Designing a minibinder against a Sphingomonas DUF3828 protein

The target is a DUF3828 domain-containing protein from Sphingomonas: MKQALIALALIAAAPAPAGPAASAKAFVDSLYRPWIASLKRDSSADRTGYMPKDDESVYIPELSALLNKDQRISNRTGDVGVIDWVILCSCQDDGGLGYRVTIPVATAKTATAKVALSFGGKYDRTLTLKLMKLPAGWRIADVADTDMPSLLALLRKELRGKK

The starting design is a 92-residue minibinder: MTPEERRAYLAEKRRYVPRFDAALREIEAAVEAAGDADDRERFRIVFGIMKRWGGLYRAIYLALIESEDPALRRVGELLYERFDLRRPHRRR

Predicted complex (target, then binder):
């Protein structure tokens, strides 16, 4: 008797059409693709660059609120806030920005995205995005890079006790 | 970054990044429109514009440092102090 039945348990089933990894990847792509396309446009009618918003369409409510608080303090004092770089590229210069995303871990409610960033076609650094699935869709719950293990922790610490 | 390296960097940005020139023109116009505003108000105006343009931060403040307009140079120096001195290892 042939043992053709042994391999059937190898794949514990990524879900088919809205599988969490595929939908998490689609969310991350929805942040980067239009942004990177806008960086390449040369149009006299487009007087501002596009960037993903720092709001609840992108981040979970707590993270969005902390980013808004940092902005309010910066506006009030006239000083640079805690966030003095572009979060989603971990950069102050987006020239030649490219990306590739993988989703090594995903469940129905959470995912981890690794975003390999390149500048001028050369790999530079990888972001780790912690993602949460909310009723309205996927959101970024935290960001990490080489120099900052948690954006959420950084903002909580730096903004504690401030209005 | 040496002055020569800065000039080469800026020349490349002007040649290959059309939105860089647009951002600088907006900043220059806004500072001129502000008239006799003090350095704090100019800084607030310029930083607000920079944030809308996103990842042009370094290109902008390095260009402002070399501006012929003393008001823009002063803002560029304030930005450089805040960005490069506070987080030097975040440069790309």
């Amino acid at each position: 008797m042939k043992q053709a039945l042994i391999a059937l348990a190898l794949i514990a089933a990524a879900p088919a059409p809205a599988g969490p990894a595929a939908s998490a990847k689609a969310f991350v792509d929805s942040l980067y693709r239009p942004w990177i396309a806008s960086l390449k446009r040369d149009s006299s009618a487009d007087r501002t660059g596009y960037m993903p918003k720092d709001d609840e369409s992108v981040y979970i409510p707590e993270l969005s609120a902390l980013l808004n608080k940092d902005q309010r303090i910066s506006n009030r004092t006239g000083d640079v806030g805690v966030i003095d770089w572009v979060i989603l590229c971990s950069c102050q210069d987006d020239g030649g920005l490219g990306y590739r995303v993988t989703i090594p871990v995903a469940t129905a409610k959470t995912a981890t995205a690794k975003v390999a960033l390149s500048f001028g076609g050369k790999y530079d650094r990888t972001l780790t995005l912690k993602l949460m699935k909310l009723p309205a869709g996927w959101r970024i719950a935290d960001v990490a890079d080489t120099d900052m293990p948690s954006l959420l922790a950084l903002l909580r610490k730096e903004l504690r006790g401030k209005k | 970054m040496t002055p020569e390296e800065r000039r080469a960097y800026l020349a490349e940005k002007r040649r290959y990044v059309p939105r860089f020139d647009a951002a600088l023109r907006e900043i220059e116009a806004a500072v001129e429109a502000a008239g006799d505003a003090d350095d704090r108000e100019r800084f607030r105006i310029v930083f607000g514009i920079m944030k809308r343009w996103g990842g042009l931060y370094r290109a902008i403040y390095l260009a402002l440092i070399e501006s012929e307009d003393p008001a823009l140079r002063r803002v560029g120096e304030l930005l450089y102090e805040r960005f490069d001195l506070r987080r030097p290892h975040r440069r790309r």

Every structure and every effect on binding described here is predicted by a computer model, not measured.

The first design combines R44L, in helix 3, with G55H, in the following loop, and it underperforms the starting design badly in silico. In the parent, the binder's Arg44 only grazes the target's Asn75, while Gly55 hydrogen-bonds through its backbone to the target's Asp94. The model cannot place the variant reliably. A histidine may crowd that close backbone approach, but the two changes cannot be separated.

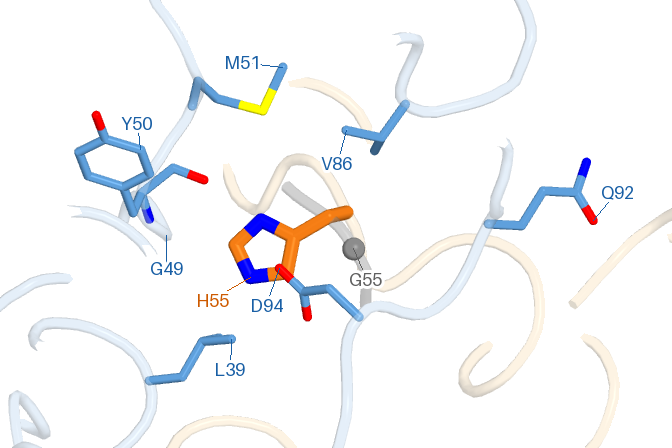
G55H near the target's Met51, Val86, Gln92 and Asp94, with the old side chain in gray, the new one in orange and target residues in blue. In every panel, a dashed line is a polar contact in that particular model; the text follows the consensus of the predictions, so the two can differ.

With R19Q in helix 2 and F47Y in helix 3, the design is about as likely to bind as the parent, by the model. Arg19 rests against the target's Leu39 and forms a salt bridge with Asp94, whereas Gln19 hydrogen-bonds to the backbone of the target's Arg41. Tyr47 keeps the phenylalanine's contact with the target's Val80 and adds Asp79. The gains may offset the losses, and the parent stays.

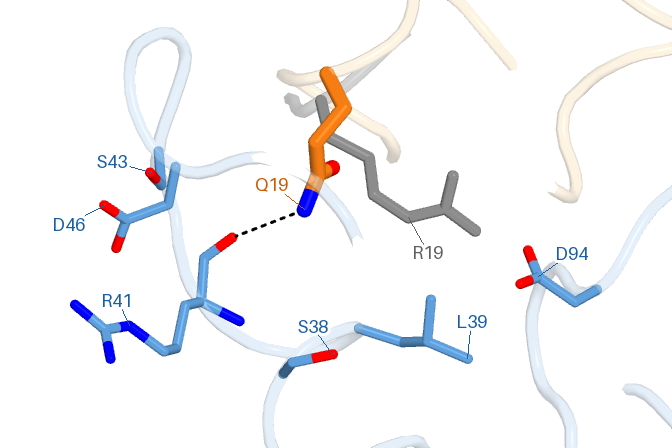
R19Q with the target's Leu39, Arg41, Ser43 and Asp94.

Pairing R19K with K51R, in helix 3, gives a design that underperforms in silico. Both changes conserve charge. Lys19 retains the target's Leu39 and Asp94, and Arg51 keeps the lysine's hydrogen bond to the target's Gln71 while adding a salt bridge to Asp54. The binder's Gly55 loses a hydrogen bond to Asp94, but that also happened in the previous design, so the contacts do not explain the drop.

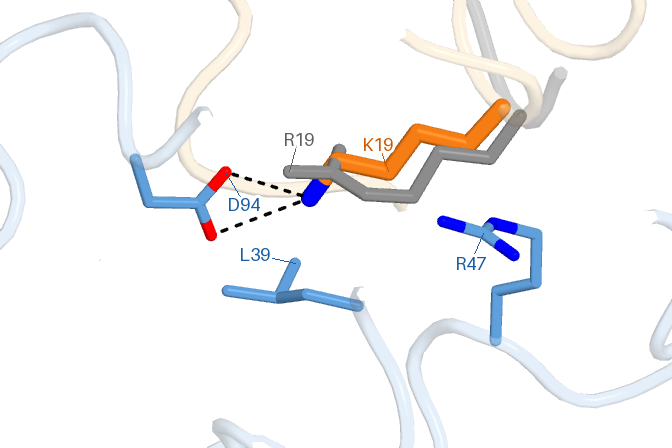
R19K with the target's Leu39, Arg47 and Asp94.

L56E, in the loop before helix 4, makes the binder far less likely to bind, by the model. Leu56 only brushes the target's Gln92, yet with glutamate there the model finds no dependable arrangement. The target's Asp93 and Asp94 lie nearby, so charge repulsion is a plausible cause, although the leucine may also support the binder's own loop.

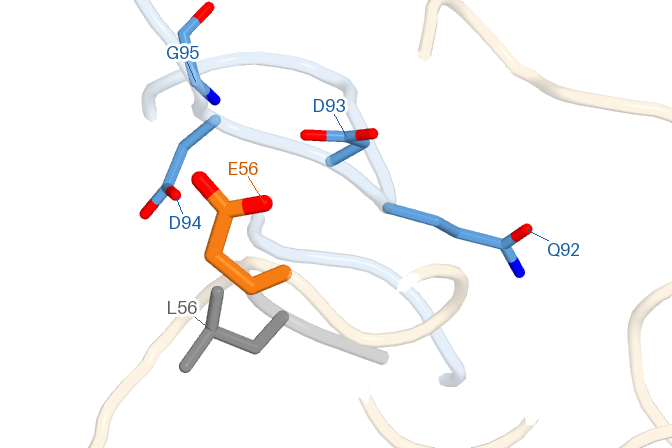
L56E beside the target's Gln92, Asp93, Asp94 and Gly95.

The next design carries R44F and, in helix 5, R82M, and it underperforms the parent in silico. Phe44 turns a glancing contact into packing against the target's Gly78 and Asp79. Met82 still touches the target's Val80 but cannot form the arginine's salt bridge to Asp79, and the binder's Arg90 loses its bridge to Asp145. Removing positive charge from an acidic surface may cost more than the packing returns, though neither change is tested alone.

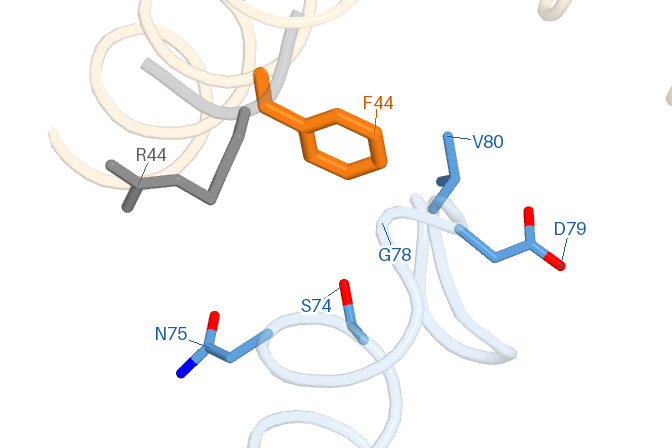
R44F with the target's Asn75, Gly78, Asp79 and Val80.

G55N on its own leaves the design less likely to bind, by the model. Asn55 fits against the target's Met51, Val86 and Asp94, but the glycine's backbone hydrogen bonds to Asp94 disappear, as does the packing of the binder's Tyr57 against the target's Gln92. Together with the histidine variant, this suggests that the loop approaches best with no side chain here.

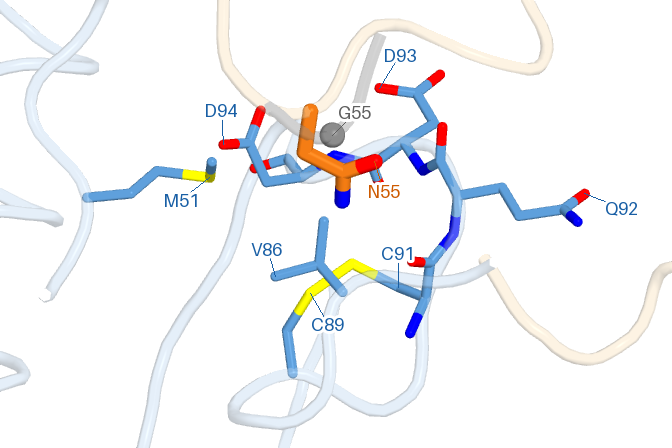
G55N among the target's Met51, Val86, Gln92 and Asp94.

P18M, near the start of helix 2, outperforms the parent in silico. Pro18 sits against the target's Asp42, while Met18 only skims Asp42, Ser43 and Ser44. Elsewhere, the binder's Tyr16 picks up the target's Asp93 as Tyr9 and Lys13 lose their polar bonds to it. The contacts offer no clear reason for the gain, though removing proline frees a backbone NH and may let the helix settle differently. This design becomes the parent.

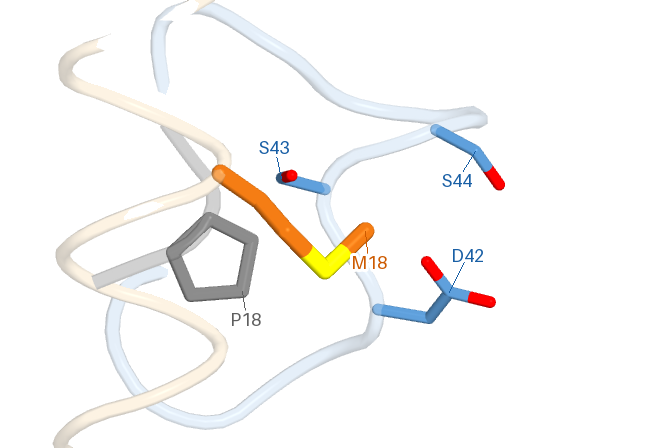
P18M beside the target's Asp42, Ser43 and Ser44.

K51E reverses a charge in helix 3 and performs on a par with the parent in silico. Glu51 hydrogen-bonds to the target's Gln71 just as the lysine does, although it no longer packs against it. A neutral amide can partner either side chain, which may be why a positive charge is dispensable here. The change is not kept.

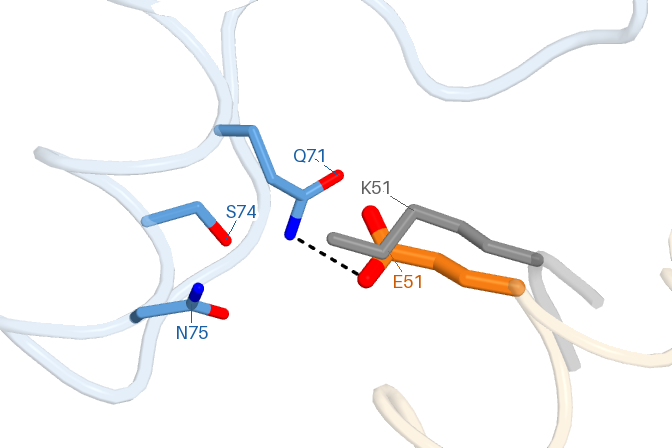
K51E with the target's Gln71, Ser74 and Asn75.

By the model, R40A in helix 3 makes binding less likely. Arg40 lies against the target's Thr77 and hydrogen-bonds to its backbone, while alanine makes no lasting contact. Thr77 ends a target helix, where exposed carbonyls suit a long, positive hydrogen-bond donor, so losing that contact probably explains the result.

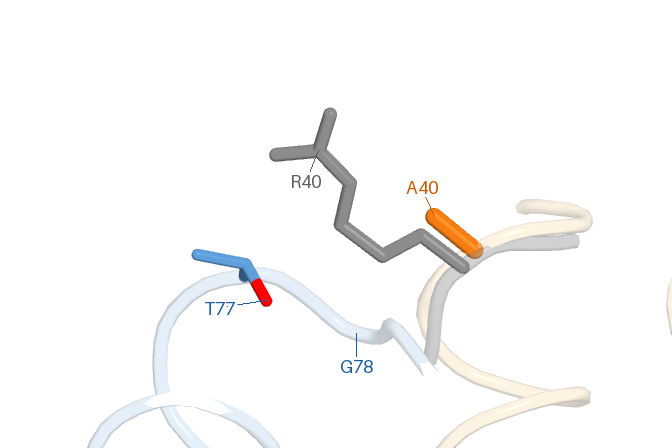
R40A opposite the target's Thr77 and Gly78.

V17S, in the loop before helix 2, and F43L, in helix 3, together outperform the parent in silico. Val17 has no stable target contact, and Ser17 just reaches the target's Asp42. Leu43 keeps the target's Val80 but gives up the phenylalanine's contacts with Gly78 and Asp79. Meanwhile, the binder's Met18 gains a backbone hydrogen bond to Asp42, and Tyr9 and Lys13 take Asp93 back from Tyr16. Better seating of this end of the binder may account for the gain, but neither change can claim it alone. Both are carried forward.

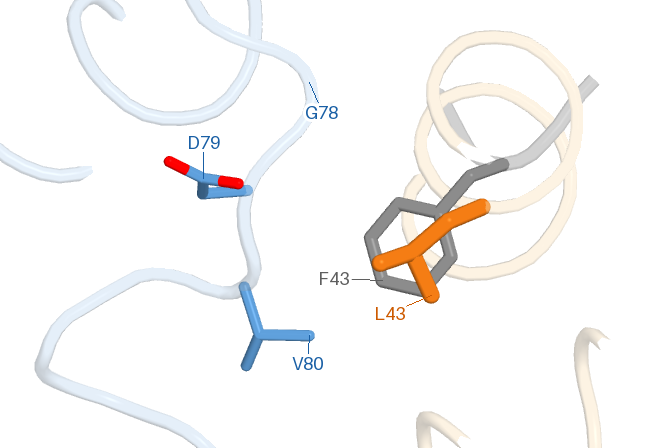
F43L with the target's Gly78, Asp79 and Val80.

With R19I, the design is much less likely to bind, by the model. In the current parent, Arg19 contacts the target's Asp42 and forms the salt bridge with Asp94. Ile19 instead nestles against Asp42, Ser43, Ser44 and Arg47, and the binder's Glu26 loses its salt bridge to the target's Arg47. A branched hydrophobic side chain seems ill suited to this polar site and may displace helix 2.

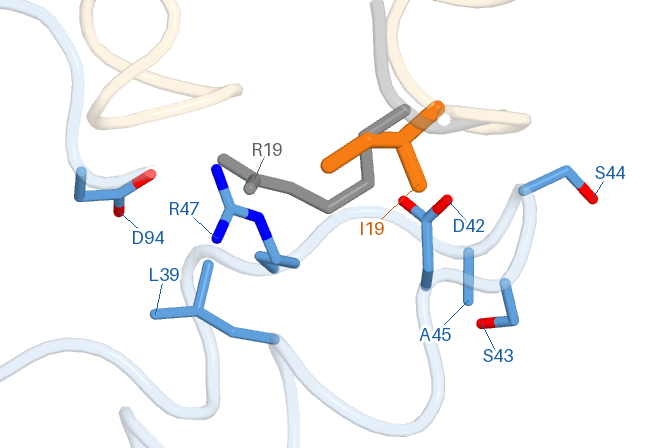
R19I with the target's Asp42, Ser43, Ser44, Arg47 and Asp94.

A design that combines the reversion M18P with Y57D, in helix 4, underperforms by a wide margin in silico. In the parent, Met18 engages the target's Asp42 and Ser44, while Tyr57 lies against Asp84, Trp85 and Gln92 and pairs its backbone with Gln92. The variant yields no trustworthy complex. Since the starting design docks with Pro18, suspicion falls on trading an aromatic ring for a negative charge near the target's Asp84, but that change is not isolated.

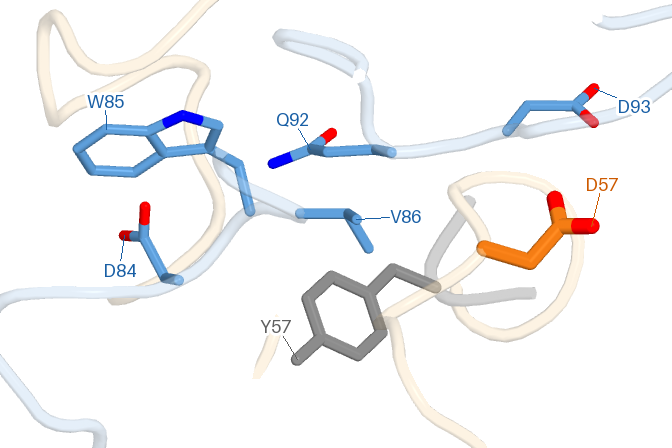
Y57D laid onto the parent's pose, with the target's Asp84, Trp85, Val86, Gln92 and Asp93.

L79F, in helix 5, leaves the likelihood of binding essentially unchanged, by the model. The larger ring firms up the leucine's faint contact with the target's Val80, but the binder's Arg87 loses its salt bridge to the target's Asp84. These effects may cancel, and the parent keeps its leucine.

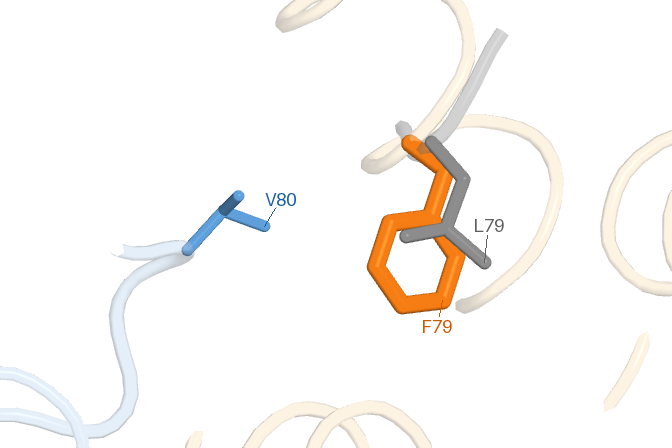
L79F next to the target's Val80.

The binder change D84Y, also in helix 5, outperforms the parent in silico. Neither side chain holds a contact with the target, so the effect is presumably indirect. The binder's Arg58 and Phe83 gain hydrogen bonds to the target's Gln92, while Arg82 loses a salt bridge to the target's Asp84. Removing a negative charge may suit this acidic site, or tyrosine may reposition the binder's tail. This design is the new parent.

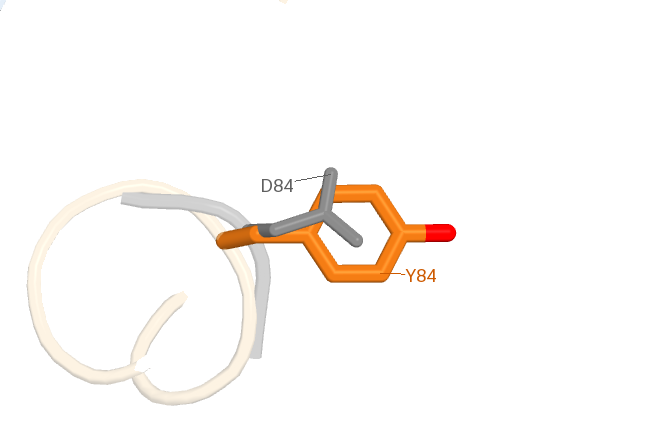
D84Y on the binder, with no target residue close enough to be drawn.

R19E yields a design that is less likely to bind, by the model. Arg19 now also hydrogen-bonds to the backbone of the target's Arg47, in addition to engaging Asp42 and Asp94. Glu19 gives these up and merely leans on Ser43 and Ser44, plausibly repelled by the aspartates. Yet the salt bridge cannot be the whole story, since the earlier glutamine design held level without it and the lysine design fell with it, each alongside a second change.

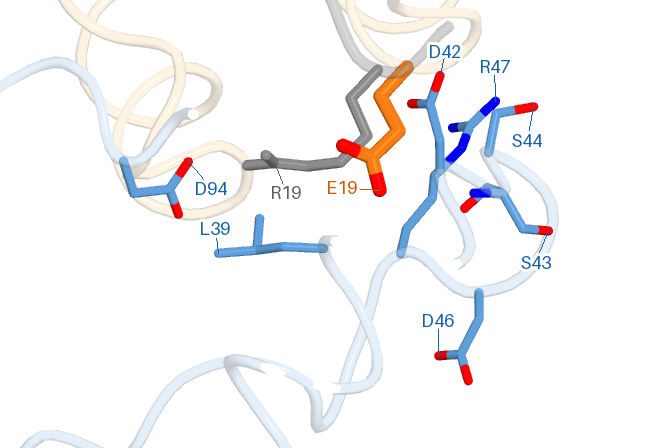
R19E with the target's Asp42, Ser43, Ser44, Arg47 and Asp94.

R91K, in the binder's C-terminal tail, matches the parent in silico. Arg91 contacts the target's Trp85 and Ser90 and forms a salt bridge with Asp145, but it also sits near the like-charged Arg125. Lys91 holds none of these contacts, while the binder's Arg86 gains a bridge to the target's Asp84. The arginine-rich tail seems able to compensate, and the change is not adopted.

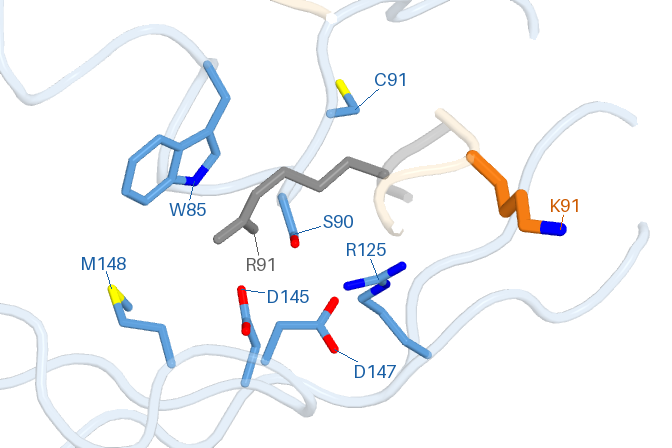
R91K with the target's Trp85, Ser90, Arg125 and Asp145.

The best design overall carries V17S, P18M, F43L and D84Y. It far outperforms the starting design in silico, and the model is confident of its interface. Its sequence is: MTPEERRAYLAEKRRYSMRFDAALREIEAAVEAAGDADDRERLRIVFGIMKRWGGLYRAIYLALIESEDPALRRVGELLYERFYLRRPHRRR

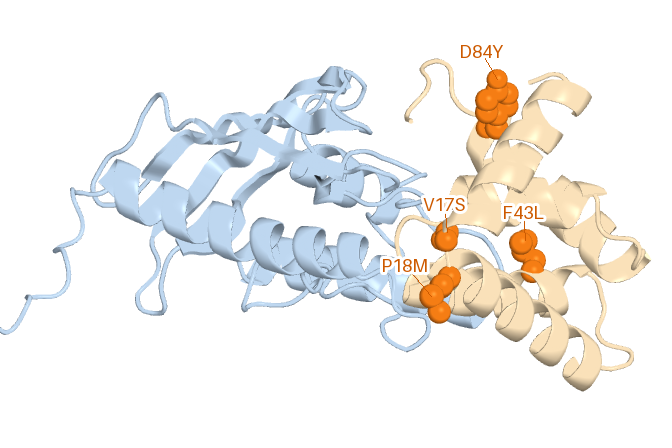
The final complex, with the target in pale blue, the binder in pale orange and the side chains that differ from the start as orange spheres.

The predictions favor a binder that meets this acidic surface with positive side chains and close backbone pairing. At the center, binder residues 55 to 58 follow the target's Gln92 to Asp94, with glycine preferred at 55, leucine over glutamate at 56 and, less certainly, an aromatic ring at 57. On one flank, Arg40 holds the target's Thr77, Phe47 and Phe83 cover Val80, and Arg82 pairs with Asp79. On the other, Arg19 links the target's Asp42 and Asp94, with methionine preferred to proline at 18, while Tyr9, Lys13 and Arg92 engage Asp93. Away from direct contact, tyrosine is favored over aspartate at binder position 84.

The model tolerates some variation at binder positions 47, 51, 79 and 91, and extra packing does not by itself improve predicted binding. It disfavors a larger residue at 55, isoleucine at 19, shortening Arg40 to alanine, and new acidic side chains facing the target's aspartates.